The target is the preprotein translocase subunit SecB from the bacterium Flavonifractor plautii; SecB proteins are chaperones that help other proteins toward export. The sequence used here may be only one domain of it.

Target sequence: MQSSAFQFKTPVMRKAVFQVNEGFQNEDGGIEMPASISTRRCVDDDASTAYVEIEVLVGEKTKKYPFYAAVSYGADFRWKPGTFDGERLERLLSQNAPALLLGYVRVAIATLTNFSPYPSYNLPFVDLTKEMQQNS

The site on the target has three parts: a loop running from F24 to G29, a strand edge at G30, I31 and E32 with M33, P66 and F67 close by, and a stretch from T113 to P124 that begins as the end of a helix and becomes a loop rich in prolines and aromatics. It offers greasy surface, exposed backbone and a few acidic side chains.

The binder is a nanobody, numbered sequentially along the chain shown rather than by an antibody scheme.

Starting binder sequence: QVKLQESGGGLVQPGESLTLSCAVSVRISDISYLGWYRQAPGKQREMVASIKEDGGENYLDSVKGRFTVSRDNTKNTVKLQMNSLKPEDTAIYYCNAFKNSPGIFLLYWGQGTQVTVSS

In the starting model, CDR3 does most of the work: F105 sits among the target's M33, P66, F67, S120 and Y121, and L107 rests on the target's N26 and I31. In CDR2, K52 reaches the target's helix end, and in CDR1, S32 and Y33 lean on its prolines. Every structure and every binding effect described here is computed; none has been measured. Each variant is compared with the current lead, the best design so far.

The first variant carries K52V/N58F, both in CDR2. In the starting binder, the K52 side chain hydrogen-bonds to the backbone of the target's N114 and S116, while N58 only grazes the target's S116 and P117. Carrying K52V/N58F, the binder is predicted to form a much weaker interaction with the target than the current lead does, so the start stays in place. The model gives no dependable placement for either new side chain. Valine cannot hydrogen-bond through its side chain, which may be part of the loss, but the pair cannot be separated.

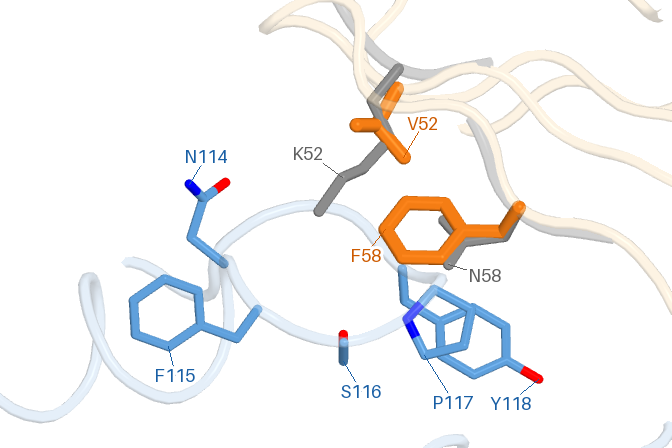
K52V/N58F laid onto the earlier design's pose, with the old side chains in gray, the new ones in orange and the target's N114, F115, S116, P117 and Y118 in blue. Only one of the repeated predictions is pictured each time, with dashes for its possible hydrogen bonds; some don't hold up in repeat predictions, and the text doesn't count them.

The next variant combines E53S/N58H in CDR2 with F98M/L107F in CDR3. E53 has no steady contact, and N58 still only grazes the target. F98 lies against the target's Y118 and P119, and L107 against its N26 and I31. Swapped into the current lead, E53S/N58H/F98M/L107F is predicted to boost binding to the target, and the variant becomes the new lead. H58 now packs on the target's P117, M98 keeps the contacts of F98, and F107 adds the target's F24. The larger aromatic ring at 107 plausibly helps, though four mutations share the credit.

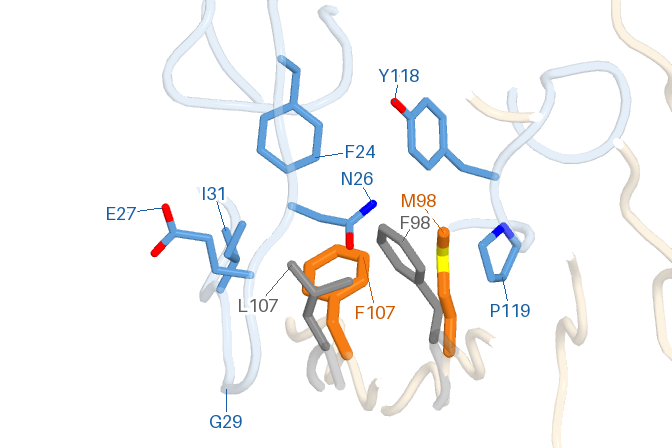
L107F and F98M beside the target's F24, N26, E27, G29, I31, Y118 and P119.

K52A/L106R/F107Y/Y108N comes next. K52 now hydrogen-bonds to the backbone of the target's N114, S116 and Y118. F107 packs on the target's F24, N26 and I31, while L106 and Y108 make only slight contact with the G29–G30 stretch and D28. Modeling suggests that, upon K52A/L106R/F107Y/Y108N, the binder loses a great deal of affinity for the target, and the lead is unchanged. None of the four new residues has a trustworthy placement, so the contacts cannot say which mutation matters most.

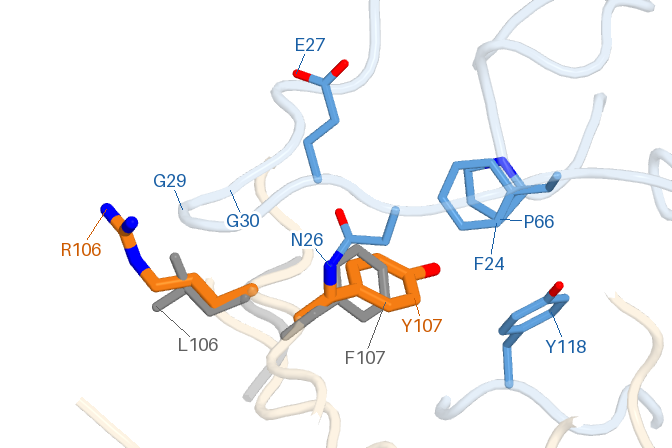
F107Y and L106R near the target's F24, N26, E27, G29, G30, P66 and Y118.

G103D/L106Y changes two neighbors of the central CDR3 contacts. G103 pairs backbone to backbone with the target's M33 and N122; L106 just reaches its G29 and G30. Carrying G103D/L106Y, the binder is predicted to interact with the target more weakly than the current lead, which is kept. Y106 gains packing on the target's G30, but D103 loses the backbone bond to N122 and brings a negative charge close to the target's E32. That repulsion is a likely cost, although the two mutations are not tested apart.

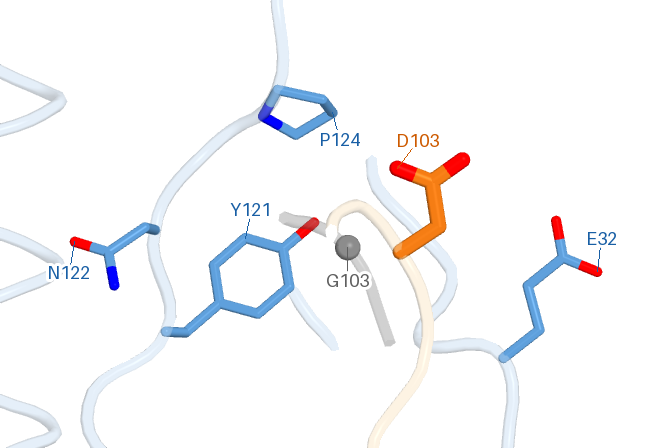
G103D near the target's E32, Y121, N122 and P124.

K52A is now tried alone. It removes the side chain that hydrogen-bonds to the backbone of the target's N114, S116 and Y118. Swapped into the current lead, K52A is predicted to impair binding to the target, so K52 stays. A52 has no steady contact with the target. With nothing else mutated, the loss can be assigned to this position, and the missing hydrogen bonds are the probable reason.

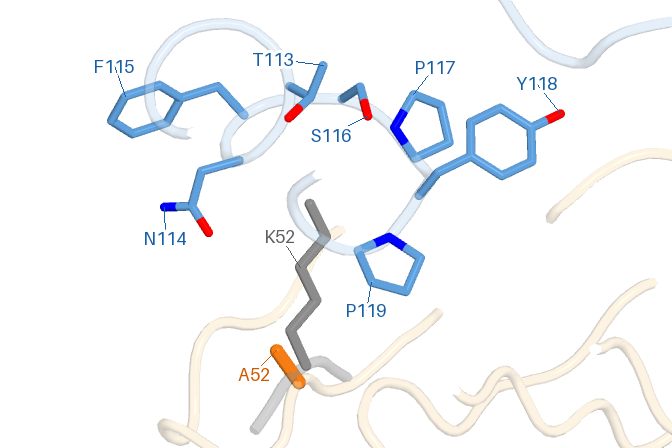
K52A at the target's T113, N114, F115, S116, P117, Y118 and P119.

I104V trims a CDR3 side chain that packs on the target's E32. Modeling suggests that, upon I104V, the binder roughly retains its affinity for the target; the lead does not change. V104 still packs on E32, as might be expected when one small aliphatic side chain replaces another.

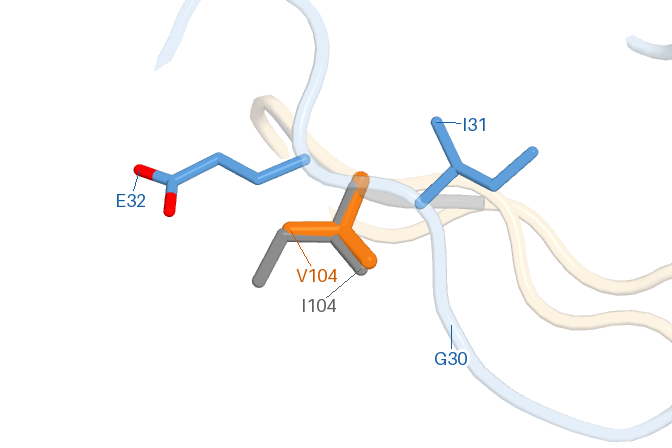
I104V beside the target's G30, I31 and E32.

N100M/F105Y alters two CDR3 positions. N100 packs on the target's P119 and hydrogen-bonds to the backbone of S120. F105 pairs through its backbone with the target's I31 and nestles among M33, P66, F67, P119, S120 and Y121. Carrying N100M/F105Y, the binder is predicted to form a stronger interaction with the target than the current lead, and it takes over as lead. M100 shifts to packing on the target's Y121 and N122. Y105 keeps most of its packing, touches Y118 as well, and adds a side-chain hydrogen bond to the backbone of P119. An aromatic ring with a polar hydroxyl seems well suited here, but M100 may contribute too.

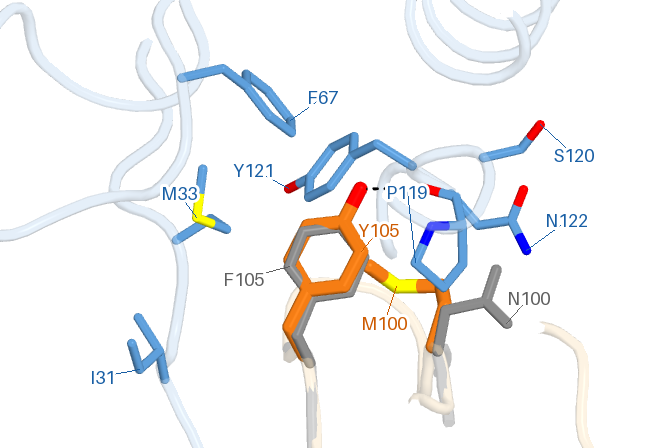
F105Y and N100M with the target's I31, M33, F67, P119, S120, Y121 and N122.

K52V/Y105L takes on both the CDR2 lysine and the new tyrosine. K52 holds the backbone of the target's N114, S116 and Y118; Y105 has the broad contacts just described. Swapped into the current lead, K52V/Y105L is predicted to impair binding to the target, and the lead remains. V52 makes no steady contact. L105 keeps the backbone pairing with the target's I31 but packs only on P66 and P119. Lost hydrogen bonds and lost aromatic surface both fit the result, in unknown proportions.

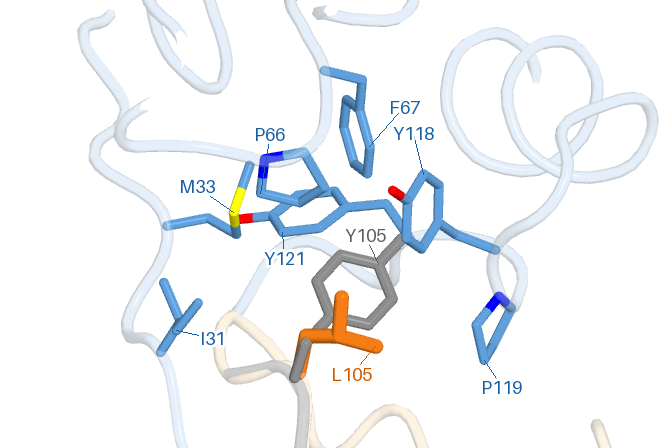
Y105L among the target's I31, M33, P66, F67, Y118, P119 and Y121.

G103Q/F107W adds bulk at two CDR3 sites. G103 pairs with the backbone of the target's M33 and N122, and F107 packs on its F24, N26 and I31. Modeling suggests that, upon G103Q/F107W, the binder loses much of its affinity for the target, so neither mutation is carried forward. Q103 gains packing on the target's Y121 and P124 but drops the bond to N122. W107 reaches Y118 yet no longer packs on N26, and P102 loses its contacts with N122 and P124. The added size may disturb the loop, though the pair leaves the main culprit open.

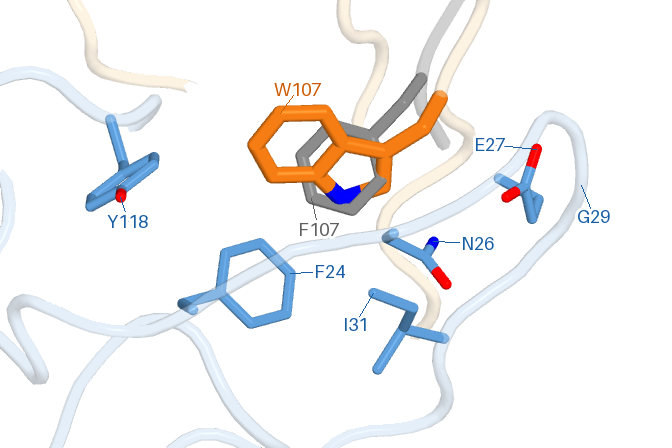
F107W near the target's F24, N26, E27, G29, I31 and Y118.

Y33V replaces a CDR1 tyrosine that packs on the target's P117 and P119. Carrying Y33V, the binder is predicted to form a stronger interaction with the target than the current lead, and it becomes the lead. V33 itself touches only P119. Around it, however, S32 packs on P119, the framework residue M47 packs on P117, and K52 adds a hydrogen bond to N114. A smaller side chain may let these neighbors settle closer to the target.

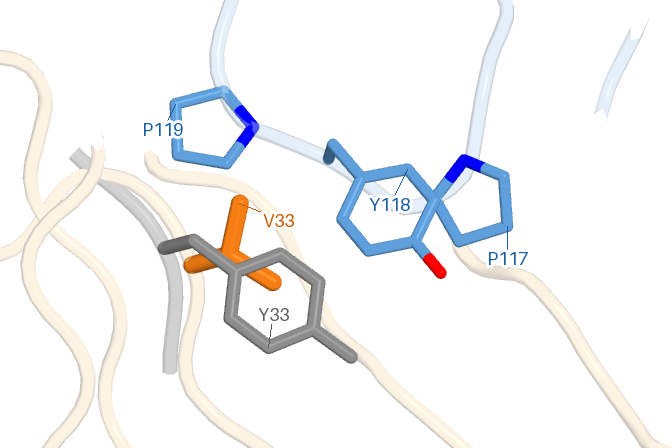
Y33V beside the target's P117, Y118 and P119.

Y105H/L106F changes adjacent CDR3 residues. Y105 packs widely across the target from M33 to Y121, and L106 only skims its G29 and G30. Swapped into the current lead, Y105H/L106F is predicted to impair binding to the target severely, and the lead stands. H105 keeps its hydrogen bonds to the backbone of I31 and P119 but packs only on F67 and P119, while F106 gains G30. The reduced packing at 105 may explain much of the loss, though the mutations come together.

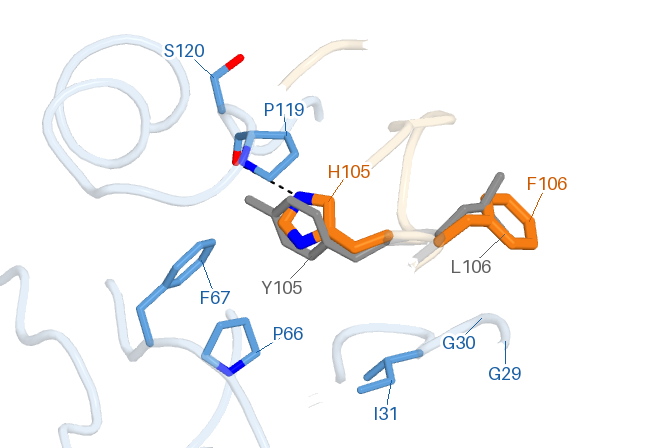
Y105H and L106F with the target's G29, G30, I31, P66, F67, P119 and S120.

G103N/Y105R/L106V/F107R rewrites most of the CDR3 contact stretch. G103 supplies backbone pairing with the target's M33 and N122, Y105 the broad central packing, L106 a slight touch at G29 and G30, and F107 the packing on F24, N26 and I31. Modeling suggests that, upon G103N/Y105R/L106V/F107R, the binder loses a large share of its affinity for the target, leaving the lead as it was. No new side chain is reliably placed. Putting two charged arginines where aromatics met greasy surface is a plausible problem, but the effects cannot be divided.

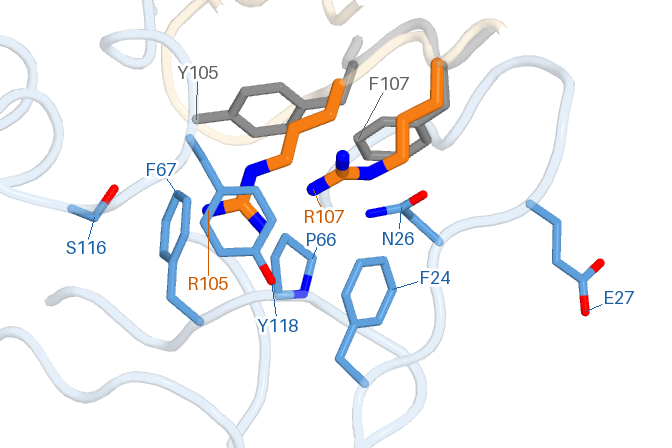
Y105R and F107R laid onto the earlier design's pose, near the target's F24, N26, E27, P66, F67, S116 and Y118.

K52A/M100Q pairs CDR2 with CDR3. K52 hydrogen-bonds to the target's N114 and to the backbone of N114, S116 and Y118, and packs on P117; M100 packs on Y121 and N122. Carrying K52A/M100Q, the binder is predicted to interact with the target more weakly than the current lead, which is retained. Q100 actually gains hydrogen bonds to N122 and packs on P119 and Y121, but A52 has no steady contact. Losing the lysine, already costly alone, is the likelier cause.

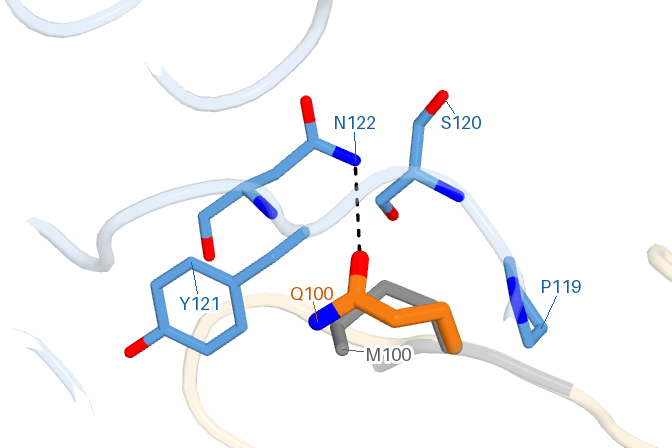
M100Q near the target's P119, S120, Y121 and N122.

F107Q swaps the aromatic ring that packs on the target's F24, N26 and I31 for a polar side chain. Swapped into the current lead, F107Q is predicted to leave binding to the target about the same, so the lead is kept. Q107 gives up that packing but hydrogen-bonds to N26 and to the backbone of E27 and G29, and the binder's R45 forms a salt bridge with the target's D28. These polar gains may offset the lost packing.

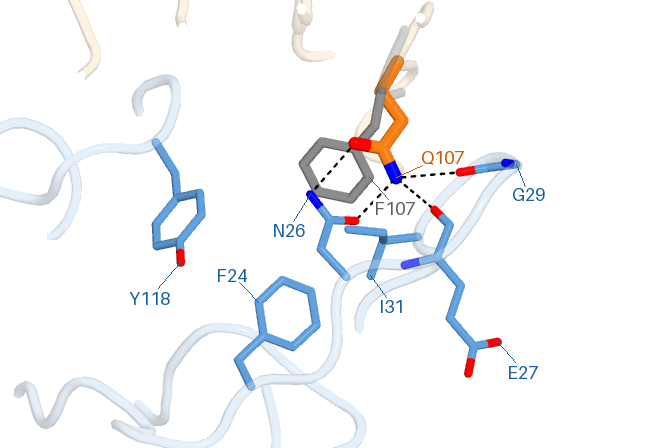
F107Q with the target's F24, N26, E27, G29, I31 and Y118.

I104F/F107Y again alters CDR3. I104 packs on the target's E32, and F107 on its F24, N26 and I31. Modeling suggests that, upon I104F/F107Y, the binder loses affinity for the target, and the lead holds. F104 still packs on E32, whereas Y107 no longer packs on I31, and W109 drops several contacts with N26, E27 and D28. The weakened contacts fit the loss but do not show which mutation drives it.

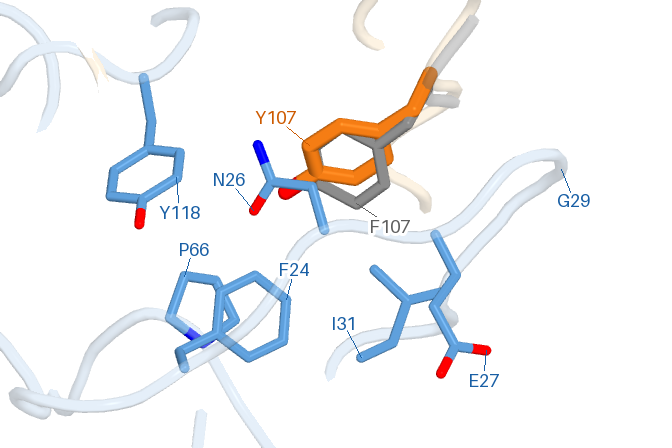
F107Y near the target's F24, N26, E27, G29, I31, P66 and Y118.

The overall best is therefore the Y33V variant, which also carries E53S/N58H/F98M/L107F and N100M/F105Y. It is predicted to bind far better than the start.

Final binder sequence: QVKLQESGGGLVQPGESLTLSCAVSVRISDISVLGWYRQAPGKQREMVASIKSDGGEHYLDSVKGRFTVSRDNTKNTVKLQMNSLKPEDTAIYYCNAMKMSPGIYLFYWGQGTQVTVSS

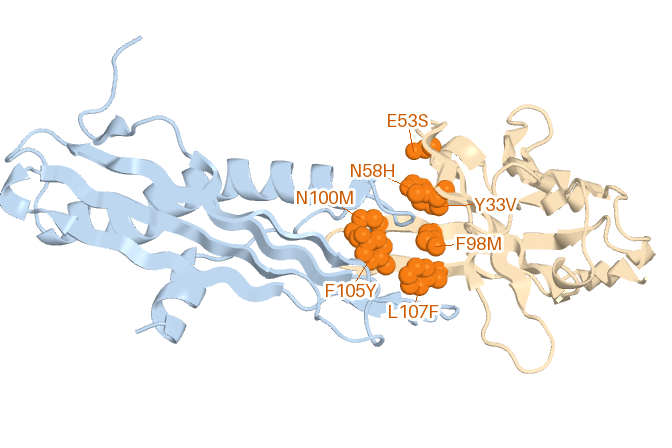
The whole final complex, with the target in pale blue, the binder in pale orange and the side chains that differ from the start as orange spheres.

What does this target want from a binder? The predictions favor a lysine at 52, whose side chain can hydrogen-bond to the exposed backbone at the target's N114, S116 and Y118; this is the clearest lesson, because alanine there costs predicted binding even on its own. At 105 they favor a large aromatic, with tyrosine the best seen, to fill the surface between the target's M33, F67 and Y121; leucine, histidine and arginine all appear in weaker variants, though never alone. At 33, a small aliphatic side chain is preferred to tyrosine. Position 104 accepts isoleucine or valine against the target's E32.

Other lessons are less certain. Glycine at 103 looks worth keeping for its backbone pairing with the target's M33 and N122, since every replacement comes in a weaker variant, always with company; an acidic residue beside E32 looks especially unwise. Position 107 can evidently meet the F24–I31 region either with phenylalanine's packing or with glutamine's hydrogen bonds, while tyrosine, tryptophan and arginine appear only in weaker combinations. Methionine at 98 and 100 and histidine at 58 belong to improved designs, but their individual worth remains untested.